The target was the bacterial hydrogenase assembly protein HypC.

Target sequence: MCLAVPMTITNIEGRRAVAEARGVVTSVDISLMPDVKKGDRVIVHAGFIIEKLDEEAAREIDKVWDQFLEQLEKEESV

Starting minibinder sequence: HHMMRAFRIFRNVMRQYYRSYEEEVVEEAAEQTLDKMEEAIEGGEEAIEELVEEVEELVQEAKQEAPNSPEARLLYIVFTPMRLFLWMLLDMAQ

Folding the sequences together gives this model.
Amino acid sequence: MCLAVPMTITNIEGRRAVAEARGVVTSVDISLMPDVKKGDRVIVHAGFIIEKLDEEAAREIDKVWDQFLEQLEKEESV
Amino acid sequence: HHMMRAFRIFRNVMRQYYRSYEEEVVEEAAEQTLDKMEEAIEGGEEAIEELVEEVEELVQEAKQEAPNSPEARLLYIVFTPMRLFLWMLLDMAQ
Repeated sequence: MCLAVPMTITNIEGRRAVAEARGVVTSVDISLMPDVKKGDRVIVHAGFIIEKLDEEAAREIDKVWDQFLEQLEKEESV
Repeated sequence: HHMMRAFRIFRNVMRQYYRSYEEEVVEEAAEQTLDKMEEAIEGGEEAIEELVEEVEELVQEAKQEAPNSPEARLLYIVFTPMRLFLWMLLDMAQ
């Protein structure tokens, strides 16, 4: 399942990086954002890093998305 | 409809966040986009795909202006979760 949440870069291996969010770890292509570094907060879509988030934006977006997912889970299926 | 139920939860959470900013322009833009999201969900996958493109343009424009505009900065923060939500819906439709 592709997570639609901000992820964190935990490792970089050539043209690919390892990204993690909410316990999910995946390999992503960095060709659109070759400047990414370990620890960066990013948005992943279709297996590519498409955007790097600064720390403040990542925190605000995390708050919204975390609360949404918590309420969705409480409503049942997840 | 699972999508519409998920959207109503998302909309409620988003409203709590962007209304706290107390910026009329940001609130108006966010409300208009949420209305379009509801319409797109009712219209189906093709309508959602079209709205994704529109929201992507809004995100990129806000991101470009954010260094020089507090308003654009807030729009970027608000539009980004909306973009992510629409992507989630398209993944569910697959």

All structures and outcomes here were predicted by computer, and none was tested in an experiment.

The first variant, R73K+Y76R, was a poorer predicted binder than the starting design, which remained the reference (the best design so far). On the binder's fourth helix, R73 had formed salt bridges with target D54 and E56, whereas lysine reached only E56. Arginine at 76 paired with D54 but gave up tyrosine's hydrogen bond to target E51 and its packing against E51 and L53. The new charge pair apparently did not repay these losses.

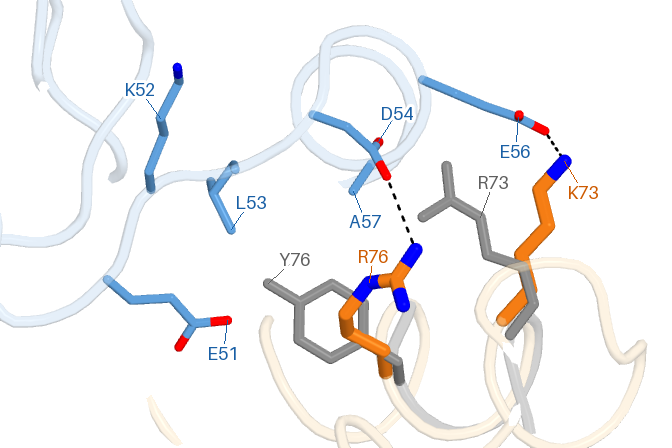
R73K+Y76R near target E51, L53, D54 and E56, with old side chains in gray, new ones in orange and target residues in blue. Only one of the repeated predictions is pictured each time, with dashes for its possible hydrogen bonds; the text counts only contacts that most of the models share.

V13I+Y76H was predicted to be tolerated, with no real gain, so the reference stayed. On the first helix, the larger isoleucine still touched target Q67 but traded V64 for F68, and binder Q16 lost its hydrogen bond to Q67. Histidine preserved the hydrogen bond to target E51 without tyrosine's packing, suggesting that this packing was replaceable.

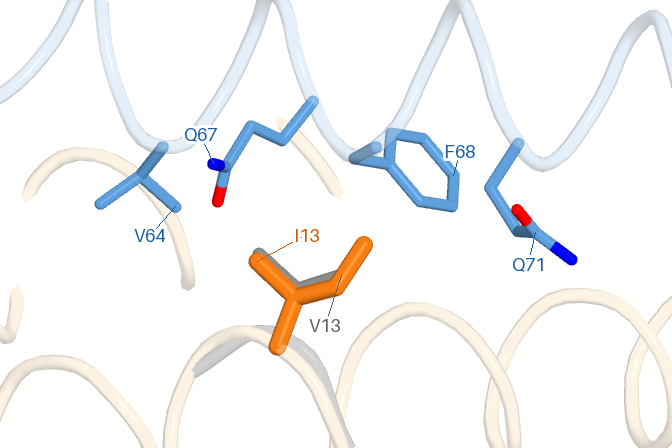
V13I beside target V64, Q67, F68 and Q71.

V13I+R73K+D91E was computed to be unfavorable and was dropped. I13 again lay against target Q67 and F68, K73 this time kept the salt bridges to target D54 and E56, and either acid at 91 only grazed target C2. These contacts did not explain the decline, although R73K had also appeared in the earlier poorer variant.

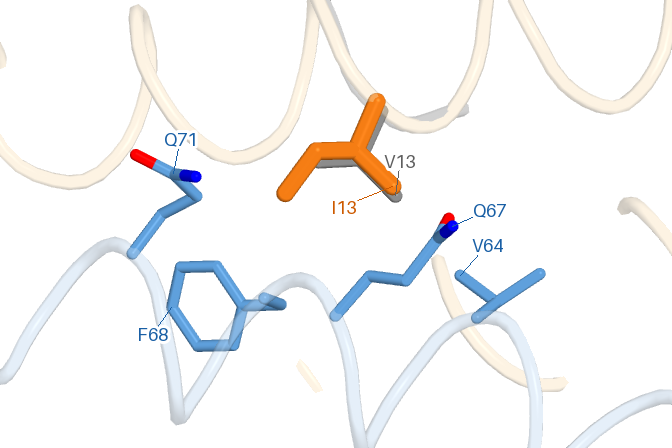
V13I with target Q67 and F68, along with V64 and Q71.

Y21K+L84Q was predicted to stabilize the complex and became the reference. On the fourth helix, glutamine kept leucine's contacts with target A4 and W65 but let go of P6. Binder position 21 stayed at the fringe of target E60, while binder Y17 gained packing against that residue. A polar amide may suit the backbone of the loop around A4, but neither mutation was tested alone.

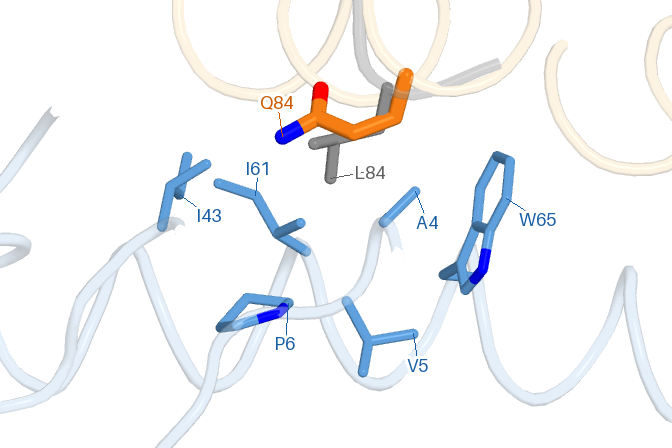
L84Q among target A4, P6 and W65.

Y76W+P81L was a better predicted binder and was carried forward. The broad tryptophan ring retained the hydrogen bond to target E51 and extended the packing from L53 to E51 and A57. Leucine added target I61 to proline's contacts with V64 and W65. Fuller coverage of this hydrophobic surface probably helped, as might removing a proline from within the fourth helix.

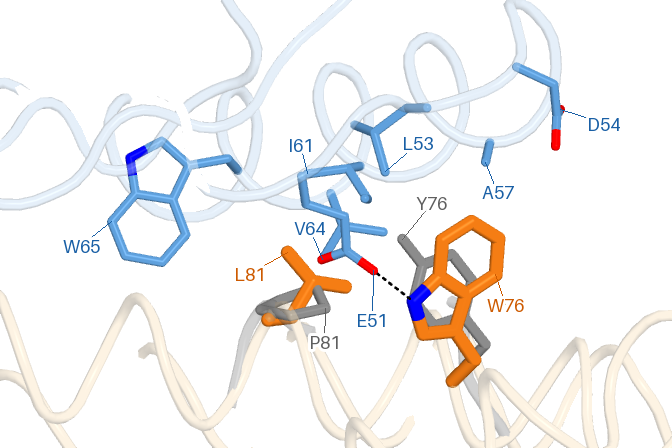
Y76W+P81L against target E51, L53, A57, I61, V64 and W65.

E24P+G43Q was computed to be neutral and was not kept. Both positions lay on the binder's second helix, with no lasting contact with the target before or after mutation. Elsewhere, binder W87 gained contact with target I43 and binder D91 lost target M1, to no evident net effect.

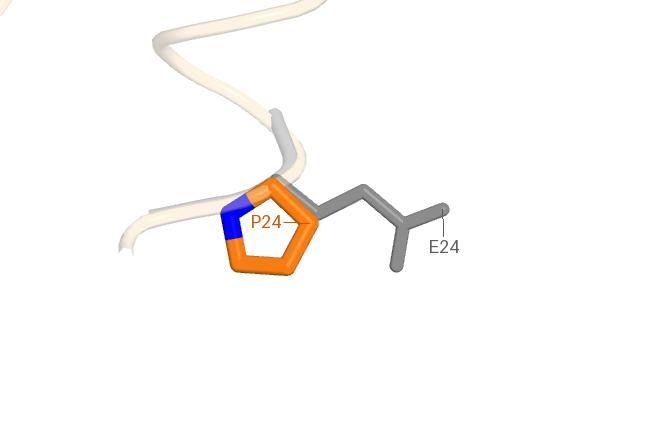
E24P, with no target residue near enough to be shown.

H2Y+R83E was predicted to be damaging. Near the binder's N terminus, tyrosine made a new hydrogen bond to target E76. Reversing the charge at 83, however, removed the salt bridge to target E51 and left a glutamate that only brushed I50. Binder W76 lost its hold on E51 too. Placing an acid near this acidic strand residue was the likelier cause.

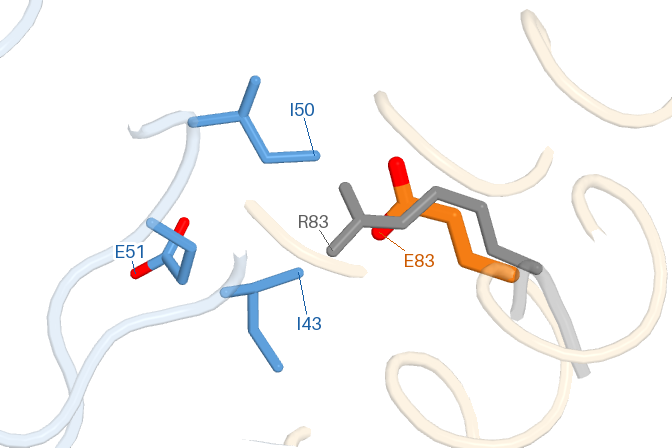
R83E near target I43, I50 and E51.

Y17P+R73N+Q84M was predicted to destabilize the complex. Proline erased the tyrosine's hydrogen bond to target E60 and its contact with V64, and may have strained the first helix. The short, neutral N73 lost the salt bridges to target D54 and E56. Methionine left target A4 and settled against V5, P6, I61 and W65, but any benefit from that packing seemed outweighed.

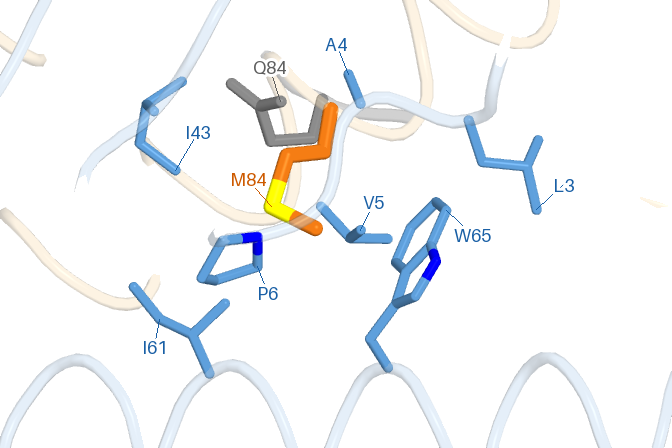
Q84M among target A4, V5, P6, I61 and W65.

L81N+R83K was a poorer predicted binder than the reference. Asparagine still touched target I61 and V64 and formed a hydrogen bond to W65, but it put a polar group on a hydrophobic patch, where shedding water could be costly. Lysine preserved the positive charge at 83 yet lost the salt bridge to target E51, suggesting that arginine's reach mattered.

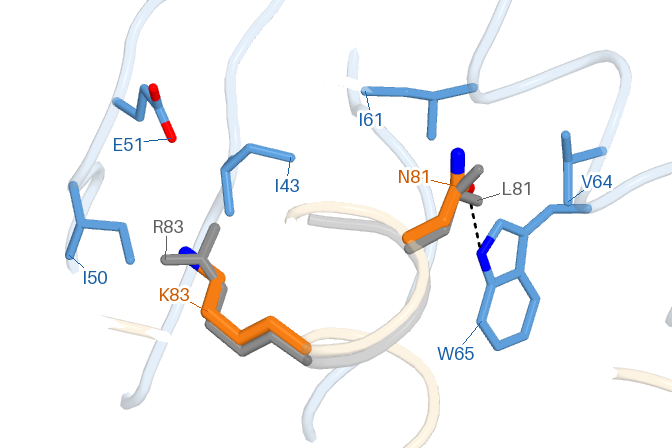
L81N+R83K with target I50, E51, I61, V64 and W65.

R73Y+W76L left predicted binding about level, and the reference was unchanged. Tyrosine replaced arginine's salt bridges with packing against target D54 and A57, plus hydrogen bonds to D54 and the A57 backbone. Leucine kept none of tryptophan's contacts, while binder Q60 gained a hydrogen bond to target E51. The new interactions may have offset the lost ones.

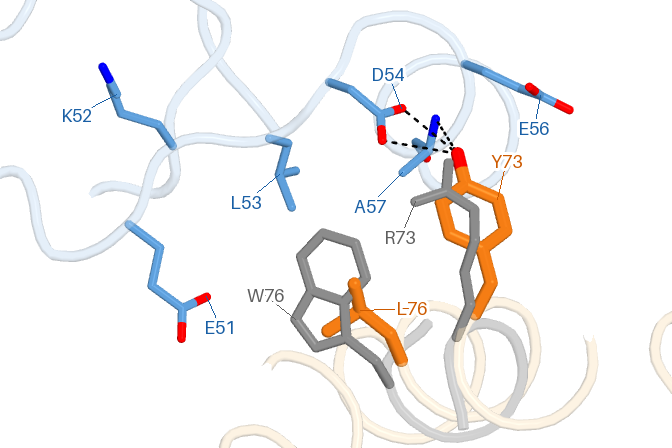
R73Y+W76L beside target E51, L53, D54, E56 and A57.

E56D+K63R+E65A, all on the binder's third helix, was computed to be favorable and became the reference. The contacts offered no simple explanation. R63 lost lysine's salt bridge and packing with target E51, D56 brought a like charge near E51, and binder W76 also disengaged from it. Binder position 65 stayed off the interface. On the other side of the ledger, binder Q60 gained a hydrogen bond to E51 and binder W87 reached target I43.

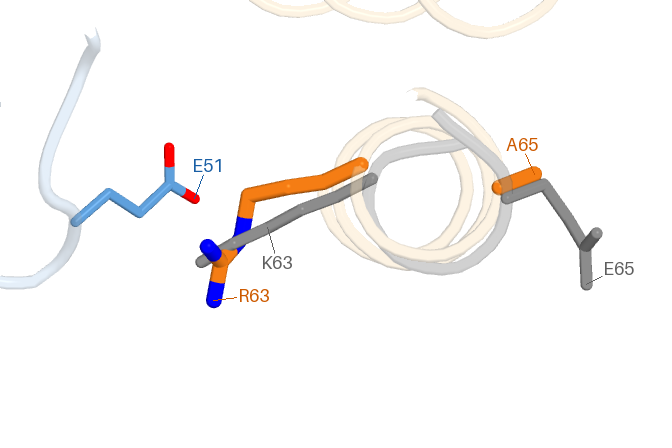
K63R+E65A, shown with target E51.

V59K+I77L+R83Y was predicted to be severely damaging. Lysine turned a glancing contact with target E51 into a salt bridge, and leucine at 77 kept target A57 while shifting from E60 to I61. Tyrosine at 83 abandoned E51 for target A4, and binder R73 lost its salt bridge to target E56. Since binder R63 also paired with E51, supplying positive charge there was apparently not enough to make up for the changes on the fourth helix.

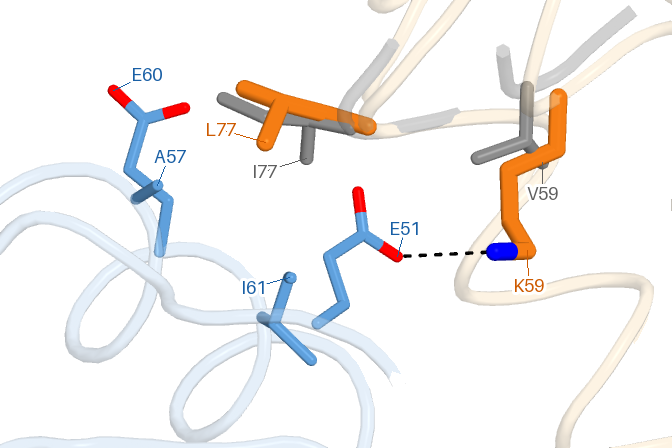
V59K+I77L near target E51, A57, E60 and I61.

Q60E+M88F was computed to be unfavorable. Phenylalanine kept methionine's contacts with target W65 and F68 and added L72. Glutamate at binder position 60 lost the hydrogen bond to target E51, as expected when an amide donor becomes a carboxylate, and binder R63 and W76 engaged E51 instead. Either the added negative charge or the stiffer, bulkier ring could have been responsible.

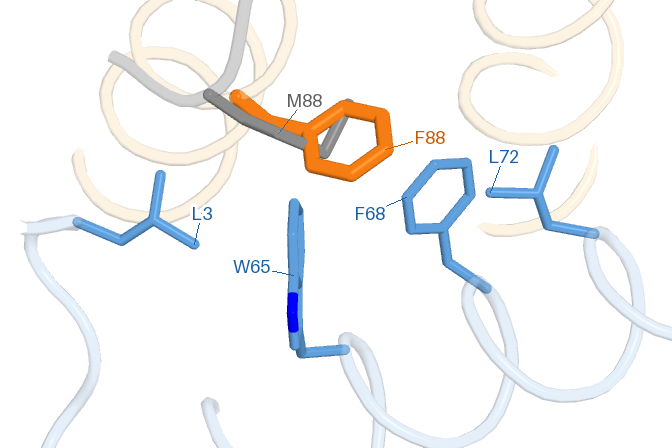
M88F against target W65, F68 and L72.

Q60I+Q84N was predicted to destabilize the complex. Isoleucine could not donate glutamine's hydrogen bond to target E51, which again turned to binder R63 and W76. Asparagine retained the hydrogen bond that Q84 made to the target A4 backbone in the reference but, being a carbon shorter, no longer touched W65. Binder W87 also lost target I43. Both mutations may have contributed.

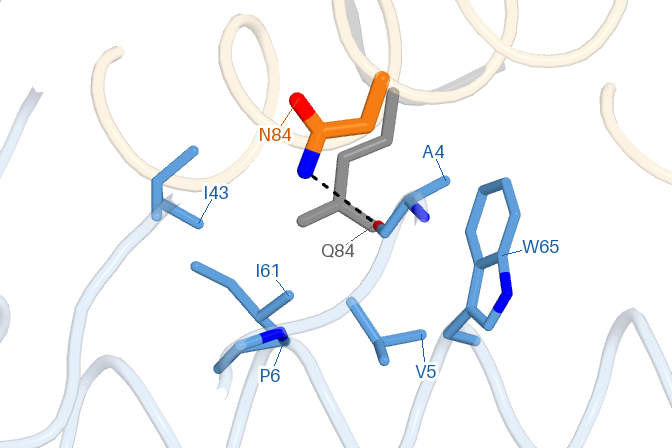
Q84N near target A4, P6, I43 and W65.

F10N+V13F was predicted to be tolerated but did not displace the reference. Asparagine at 10 kept target F68 and lost W65, while phenylalanine at 13 added target Q71 to Q67 and F68. Binder A6 also reached F68. Moving the aromatic ring one turn along the first helix seemed to redistribute the packing at little cost.

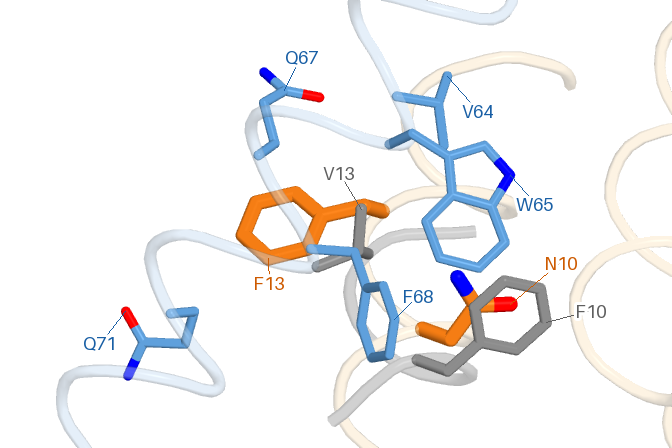
F10N+V13F along target W65, Q67, F68 and Q71.

I77K+L81I gave a poorer predicted binder. Lysine kept the packing against target A57 and E60 and added salt bridges to target E56 and E60, while isoleucine touched target I61, V64 and W65 just as leucine had. Binder Q60 ceded target E51 to R63 and W76, but a similar exchange had been harmless with F10N+V13F. The contacts thus left the decline unexplained, though partly burying a lysine or branching the side chain closer to the helix backbone might carry a cost.

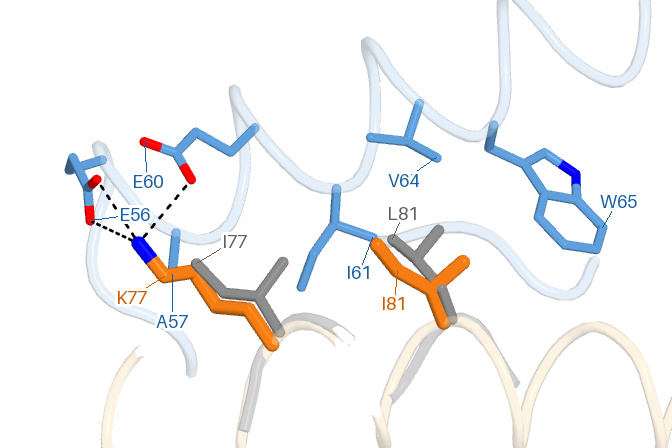
I77K+L81I with target E56, A57, E60, I61, V64 and W65.

The best design overall carried Y21K+L84Q, Y76W+P81L and E56D+K63R+E65A. It was a far better predicted binder than the start, with a confidently modelled interface.

Final sequence: HHMMRAFRIFRNVMRQYYRSKEEEVVEEAAEQTLDKMEEAIEGGEEAIEELVEEVDELVQEARQAAPNSPEARLLWIVFTLMRQFLWMLLDMAQ

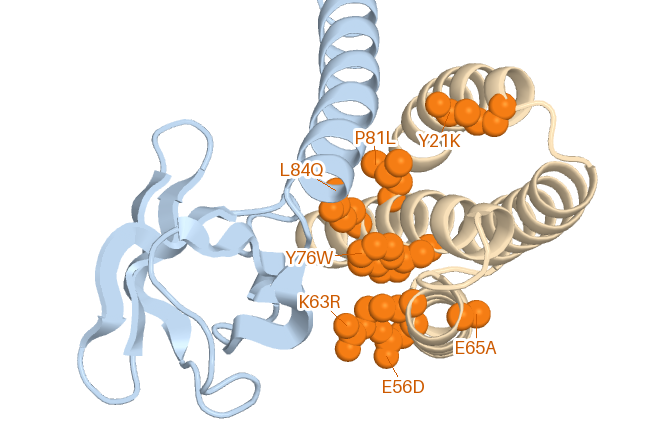
The final complex, with the target in pale blue, the binder in pale orange and the mutated side chains as orange spheres.

For HypC, the predictions favored a hydrophobic face laid along the target helix bearing A57, I61, V64, W65 and F68. Binder I9, F10, V13 and Y17 supplied it from the first helix, and W76, I77, T80, L81, F85 and M88 from the fourth, while W87 covered target I43, H45 and I50. Around that face, they favored polar side chains with enough reach: arginine at 83 and glutamine at 60 for target E51, glutamine at 84 to span the target A4 backbone and W65, and arginine at 73 for target D54 and E56. Binder positions 10, 13, 73 and 76 accepted alternatives in certain pairings.

Because mutations always came in groups, the warnings are inferences. The predictions disfavored every variant that replaced binder R83, I77, L81, Q84 or Q60, as well as those with proline at 17 or with lysine or asparagine at 73. Extra salt bridges did not guarantee better predicted binding, so side-chain length and shape appeared to deserve as much attention as charge.